# Side-chain preferences of a minibinder against lymphocyte antigen 96

The target is lymphocyte antigen 96 isoform X2, from snakes (Serpentes).

Target sequence: MALRYLNLFKLVIILSVYGFTVAPEKQLLCTSSDIDIFYSYCVPGTDTFFFSPKPCRLRDHSEWQGTIFWIPKADLTVVHARLRLWNGPLRAFEWESIVCHGVDDDYSYCGALKGETINTTARISGSGSRYLKLLEGEYIVSLEVFSGLKELITCVNYTLILK

Starting minibinder sequence: DEEFKRVLRKIIRQAAKEAEEPFQDAANVLMGLFGMGGFLLMPDSDDEIDMEDLENEIIVHHDGQTFRVAKQFLRQALKAGKEAVKAANQ

Predicted structure:
């Protein structure tokens, strides 16, 4: 009886290995005539970081509002963030900063405790250059946020389909 | 192209001027690289921004932040933008 369950167990493991090649499911964040934006978490089921842009457009606007909803899974005492833009294999852009240096830093979310709800809106503005134009296509924006001793507390991938 | 550094300096200076928090800085620079802010007239600045000009990227250090921009991406975006400006001036 136990040996027959071991053979079934091996079959389940083999099927699970084939499943690991499946990409994480993307969810639609917003869409417009200008752009489709999807998001996915790097580790499903543990991340709550939700960014909501208004409007969902790139053209004909110089100013956006970005709402962030977040319940961090660690205290936000020393926080480091990294953002990358990909176009196929090309890492087009990377930003990196320490965003919280301690509990008494200037930003409202610094010092937030694990499990505390952050719900904030920030203005985002493009400083537009008429000499720069992005080609239509697919781009990936990755956001990684670390707490203290390099603990990854948020990891989100955004897929941008520029029309 | 020396134009890369000049364009990046303008984008980063404007982004830093308008930012109230570090995530906002990153978002503003990204949106500026997409050219999505329209054609805002900005005064040229002689202010020095710490830039490292490497073989394949430009690294910019500003206000405790690090930005890395691929030259291939900038070259592509600049070429497309210049072509768009020429078409608009016809």
């Amino acid at each position: 009886m136990a040996l027959r369950y071991l053979n079934l167990f091996k079959l389940v493991i083999i099927l699970s290995v084939y499943g690991f090649t499946v990409a994480p499911e993307k969810q639609l964040l917003c869409t417009s005539s200008d752009i489709d934006i999807f998001y996915s978490y790097c580790v499903p089921g543990t991340d709550t970081f939700f960014f909501s842009p208004k409007p969902c457009r790139l053209r004909d606007h110089s100013e956006w509002q970005g709402t962030i909803f977040w319940i961090p899974k660690a205290d936000l005492t020393v926080v480091h963030a990294r953002l990358r833009l990909w176009n196929g294999p090309l890492r087009a852009f990377e930003w990196e900063s320490i965003v919280c240096h301690g509990v008494d830093d200037d930003y409202s979310y610094c010092g937030a405790l694990k499990g505390e709800t952050i719900n904030t809106t920030a203005r985002i503005s493009g400083s537009g250059s008429r000499y720069l134009k992005l080609l239509e296509g697919e781009y990936i924006v990755s956001l990684e946020v670390f707490s203290g001793l390099k603990e990854l507390i948020t990891c989100v991938n955004y897929t941008l389909i520029l029309k | 192209d020396e134009e890369f550094k000049r364009v990046l300096r303008k984008i980063i200076r404007q982004a830093a001027k308008e930012a109230e928090e570090p995530f906002q800085d990153a978002a503003n620079v990204l949106m500026g690289l997409f050219g999505m802010g329209g054609f805002l007239l900005m005064p040229d600045s002689d202010d020095e921004i710490d830039m490292e000009d490497l073989e394949n990227e430009i690294i910019v250090h500003h206000d405790g932040q690090t930005f890395r921009v691929a030259k291939q991406f900038l070259r592509q975006a600049l070429k497309a933008g210049k072509e768009a400006v020429k078409a608009a001036n016809q």

All structures and binding effects described here are computed, and they would need to be confirmed by experiment.

## Helix 3, strand 3 and the loop before helix 2

Following I11L + G37S, the target is predicted to be bound about as well as by the starting design, which serves as the reference. In binder helix 1, Ile11 only grazes target Ser127 and Leu132, whereas leucine rests against target Gly128. Binder position 37, in helix 3, remains at the margin of the interface. Neither mutation is kept.

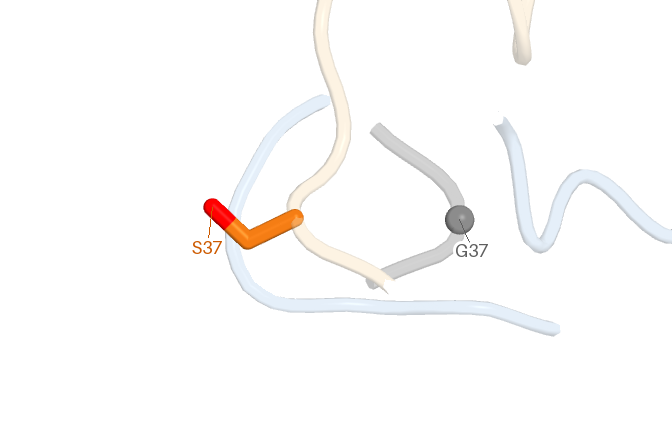
G37S, with the old binder laid onto the new pose; close-ups show the old side chain in gray, the new in orange and target residues in blue, though none is near enough to draw here. Only one of the repeated predictions is pictured each time, with dashes for its possible hydrogen bonds; the text counts only contacts that most of the models share.

When E20K is applied, binding to the target should persist essentially unchanged. Glutamate and lysine at this loop position both merely brush target Tyr107, which probably explains why the charge can be reversed with so little effect.

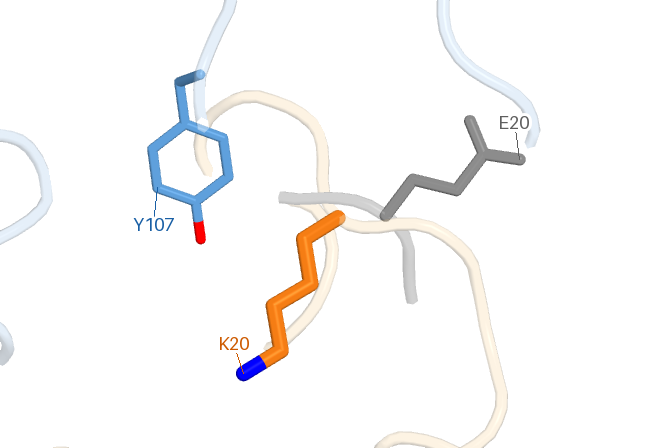
E20K beside target Tyr107.

F39S + F67I leaves the design an equally good binder in the model. Serine gives up the packing of binder Phe39 against target Ser129 and Arg130. On binder strand 3, isoleucine lies against target Phe93 and Trp95 as phenylalanine does, suggesting that an aliphatic side chain can also cover this aromatic patch. The reference stands.

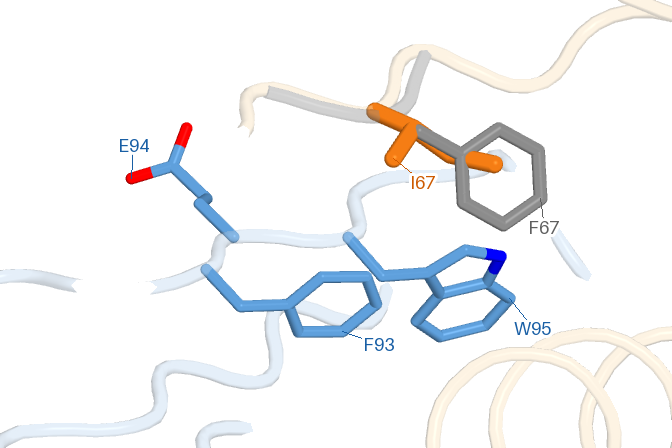
F67I with target Phe93, Glu94 and Trp95.

## Helix 2 and its neighbours

Were the binder to take on M31R + F39Q, the expected result would be no real change in binding. Arginine in helix 2 preserves methionine's contact with target Trp64, plausibly through its long aliphatic stem, and adds a hydrogen bond to the backbone of target His61. Binder Gln39 loses the phenylalanine's packing and only skims target Gly128. The pair is set aside.

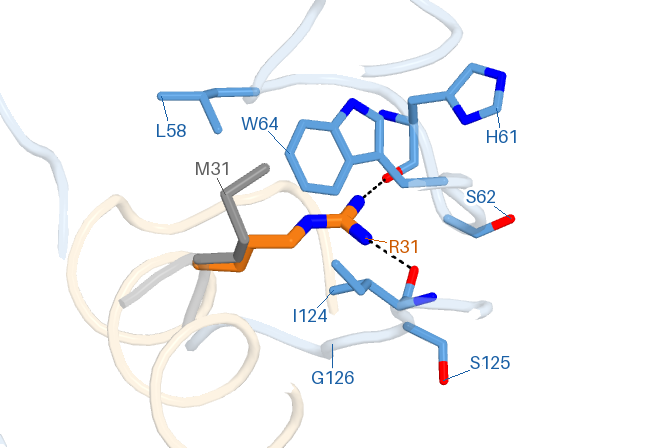
M31R among target residues including His61, Ser62 and Trp64.

Predicted binding of the target after E20L + F34I remains comparable to that of the reference. Binder Leu20 has no persistent partner. In helix 2, Phe34 meets target Leu85, Leu134 and Leu160, while isoleucine meets target Leu58 and Leu134. This leucine-rich region seems to accept either hydrophobic shape, and the reference is unchanged.

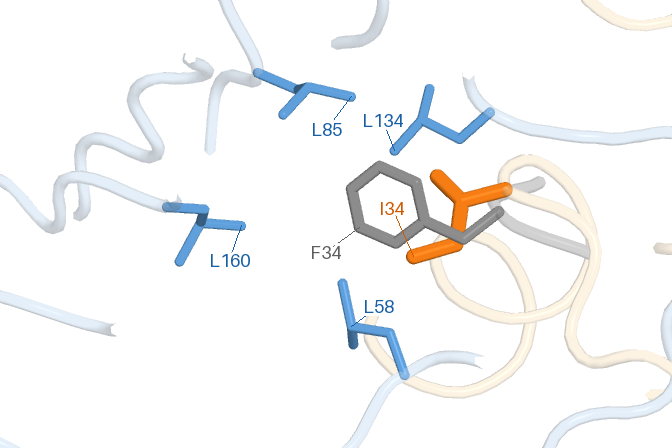
F34I with target Leu58, Leu85, Leu134 and Leu160.

Following E21F, the target is expected to be bound as well as by the reference. Binder Glu21, just before helix 2, lies against target Tyr107 and hydrogen-bonds to target Tyr109. Phenylalanine exchanges both for nonpolar contact with target Ala122, so the glutamate's interactions appear replaceable.

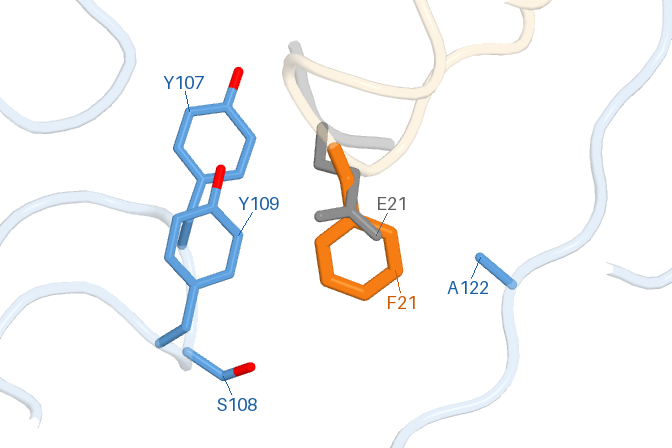
E21F with target Tyr107, Ser108, Tyr109 and Ala122.

## Strand 3, helix 4 and the loops

When A26P + N56D + Q65N is applied, modelled affinity holds level, although the binder shifts on the target. In helix 2, Ala26 touches target Trp95, whereas proline touches target Ile68 and Tyr109. Binder loop position 56 stays out of contact. On strand 3, Gln65 hydrogen-bonds to target Trp95, and the shorter asparagine bonds to both Trp95 and Ser97. The separate effects cannot be resolved from this variant, and it is not adopted.

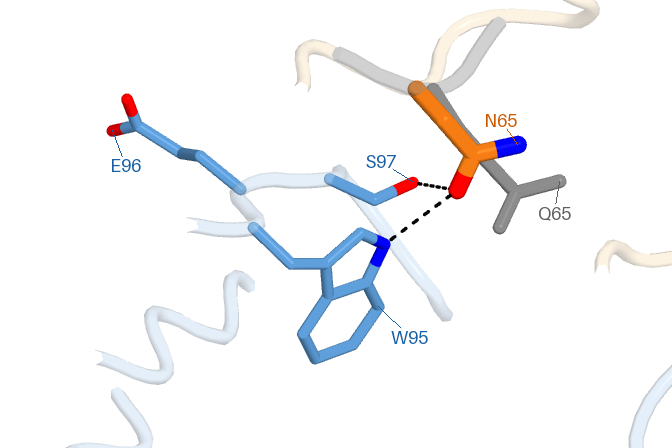
Q65N with target Trp95, Glu96 and Ser97.

F73R leaves the design, by prediction, an equally good binder. Phe73 in binder helix 4 contacts target Leu85, Ala92 and Leu134, of which arginine retains only Ala92. A charge beside such a nonpolar surface would ordinarily be costly. Here the binder repositions, and new contacts from its Gln24 to target Ile124 and its Phe34 to target Tyr139 may compensate.

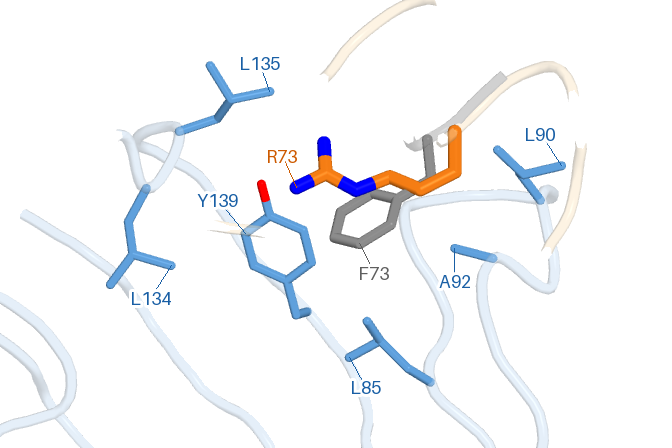
F73R among target residues including Leu85, Ala92 and Leu134.

Were the binder to take on G64P + Q65R + K82M, the result would be a large loss of predicted binding. In the reference, Gly64 sits in the loop before strand 3, Gln65 hydrogen-bonds to target Trp95, and Lys82 in helix 4 grazes target Tyr131. The variant cannot be placed reliably on the target, so its contacts offer no explanation. Proline may distort the entry to the strand, or arginine may fit poorly there, but no single mutation can be blamed.

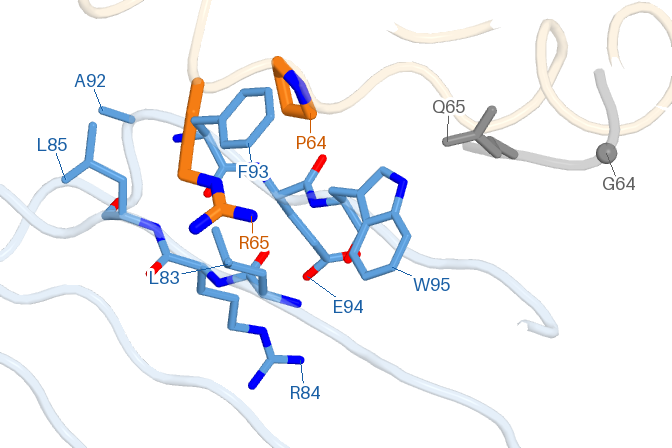
Q65R and G64P, with the variant laid onto the earlier design's pose, near target residues including Phe93, Glu94 and Trp95.

Computed binding after G64H remains comparable. Glycine makes only glancing contact with target Ser97, while histidine reaches target His101. The loop thus appears not to require glycine, although the added contact brings no clear advantage and is not retained.

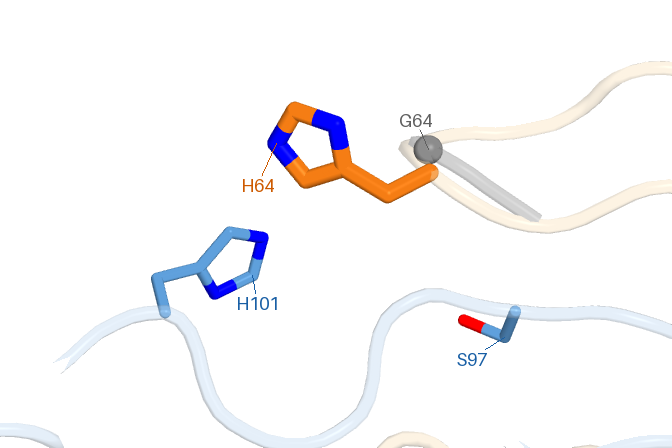
G64H with target Ser97 and His101.

Following E21I, the target is predicted to be bound worse than by the reference. Isoleucine loses the glutamate's contacts with target Tyr107 and Tyr109 and finds no lasting substitute. The binder also moves, separating its Val7, Gln14 and Pro22 from target Leu132, Ser127 and Val99, respectively. Since phenylalanine is tolerated here, the missing hydrogen bond alone is an unlikely cause. More plausibly, the β-branched side chain suits the loop poorly and supplies no replacement packing.

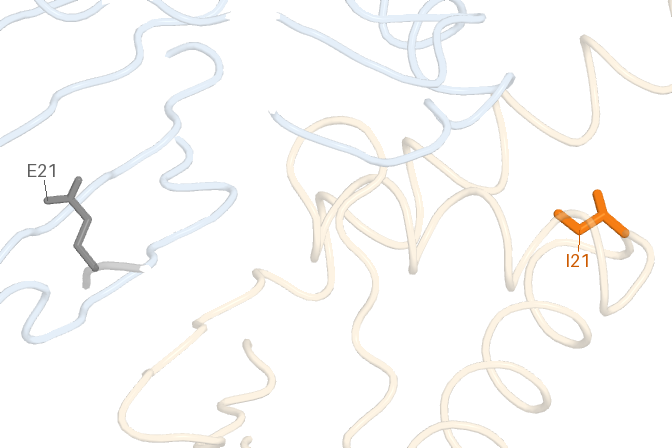
E21I, with the old binder laid onto the new pose and no target residue near enough to draw.

## Helix 3 and the target loop around Gly128

When G38E + F39S is applied, binding to the target is expected to strengthen. Binder Gly38 scarcely reaches target His61 and Gly128, whereas Glu38 forms a main-chain hydrogen bond with Gly128, as does binder Met36. Serine at position 39 loosens the packing on target Ser129 and Arg130. Because the new bonds join backbones, the benefit may come from how helix 3 is seated more than from the added charge. Neither mutation is tested alone, and both pass into the new reference.

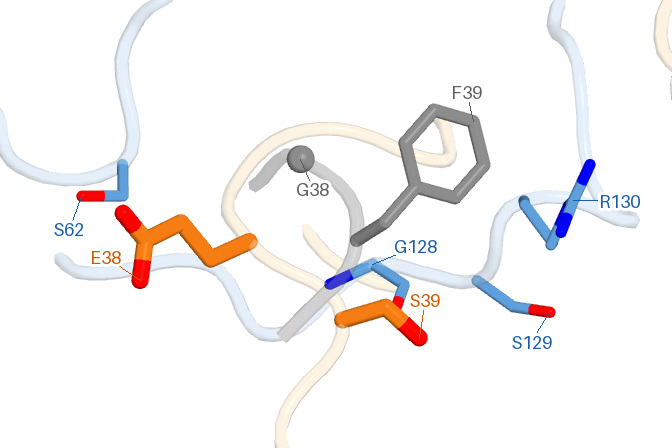
G38E + F39S with target Ser62, Gly128, Ser129 and Arg130.

## Contacts along the target strands

Q65N leaves the design a stronger predicted binder than this reference. Glutamine hydrogen-bonds to target Trp95 and simply rests on target Ser97. Asparagine bonds to both and lies against Trp95, while the backbone of binder Gly64 gains its own bond to target Ser97. Removing one methylene probably lets the strand sit more snugly. The neutral result for A26P + N56D + Q65N suggests that the benefit depends on the surrounding sequence. Q65N joins the reference.

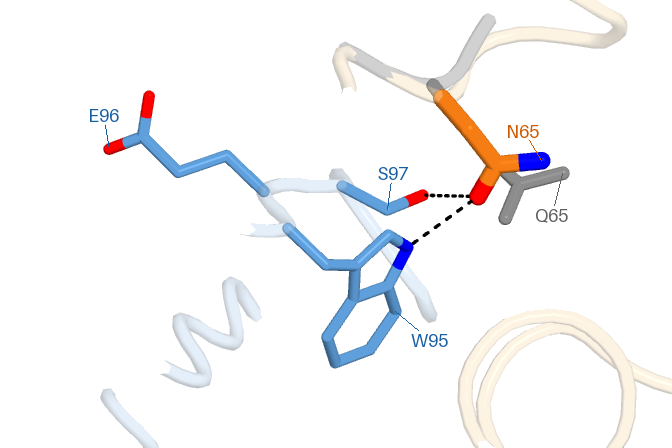
Q65N beside target Trp95, Glu96 and Ser97.

Were the binder to take on Q24L, the result would be a severe loss of modelled binding. Gln24 in helix 2 lies along target Arg123 and hydrogen-bonds to its backbone. Leucine contacts target Ala122 and Ile124 but cannot form that bond. The salt bridge from binder Glu18 to target Arg123 also disappears, as does the packing of binder Asn28 on target Ser125. The amide probably anchors this part of the helix by satisfying a polar backbone group, and Gln24 stays.

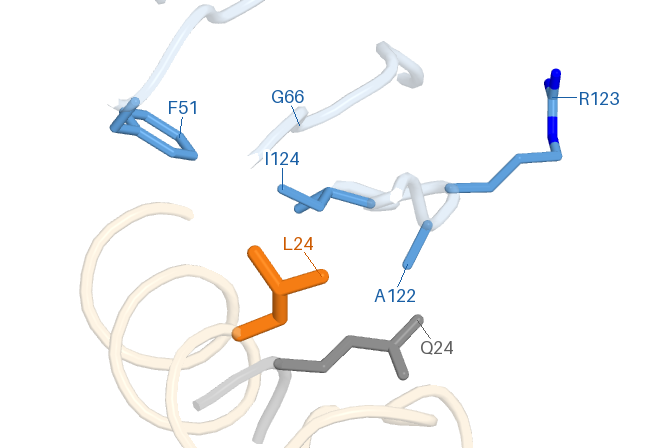
Q24L among target residues including Ala122, Arg123 and Ile124.

## Helix 3 and the target helix at Tyr131

Predicted binding of the target after A19S + S39F + L41Q improves. Binder loop position 19 has no stable contact before or after. In the reference, Ser39 lies against target Arg130 and hydrogen-bonds to its backbone, while the restored phenylalanine only brushes target Ser127. Binder Leu41 has no steady partner, but glutamine there hydrogen-bonds to target Tyr131. Binder Phe34 also trades target Leu134 for Leu135, Tyr139 and Leu162. The new bond and this repacking are plausible contributors, though no mutation is isolated. All three are carried forward.

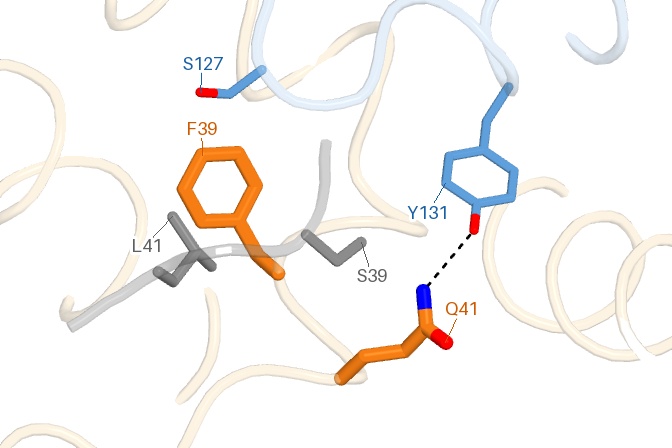
S39F + L41Q, with the old binder laid onto the new pose, beside target Ser127 and Tyr131.

## The interface as a whole

The best design differs from the start by A19S + G38E + L41Q + Q65N. It is predicted to bind far better than the start, and its interface is modelled with confidence.

Final sequence: DEEFKRVLRKIIRQAAKESEEPFQDAANVLMGLFGMGEFLQMPDSDDEIDMEDLENEIIVHHDGNTFRVAKQFLRQALKAGKEAVKAANQ

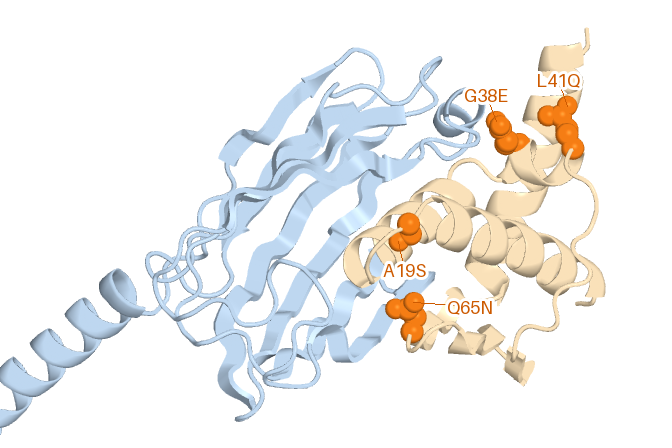
The final complex, with the target in pale blue, the binder in pale orange and the side chains that differ from the start as orange spheres.

The predictions favor a hydrophobic face on helix 2, where binder Phe23, Leu30, Met31 and Phe34 cover a surface that includes target Trp64, Leu85, Phe93 and Trp95. Alongside it, binder Thr66, Arg68 and Ala70 pair through their backbones with target Glu96, Glu94 and Ala92, and binder Glu57 and Arg68 form salt bridges with target Arg91 and Glu94. Binder positions 34 and 67 appear to accept phenylalanine or isoleucine, while positions 20 and 39 tolerate widely different side chains.

Around this core, the predictions favor well-placed hydrogen bonds: glutamine at binder position 24 for the backbone of target Arg123, and asparagine at 65 for target Trp95 and Ser97. They also favor a helix 3 that engages target Gly128 and Tyr131, although binder Glu38 and Gln41 are supported only in combination with other mutations. They disfavor leucine at binder position 24, isoleucine at 21, and the combination G64P + Q65R + K82M.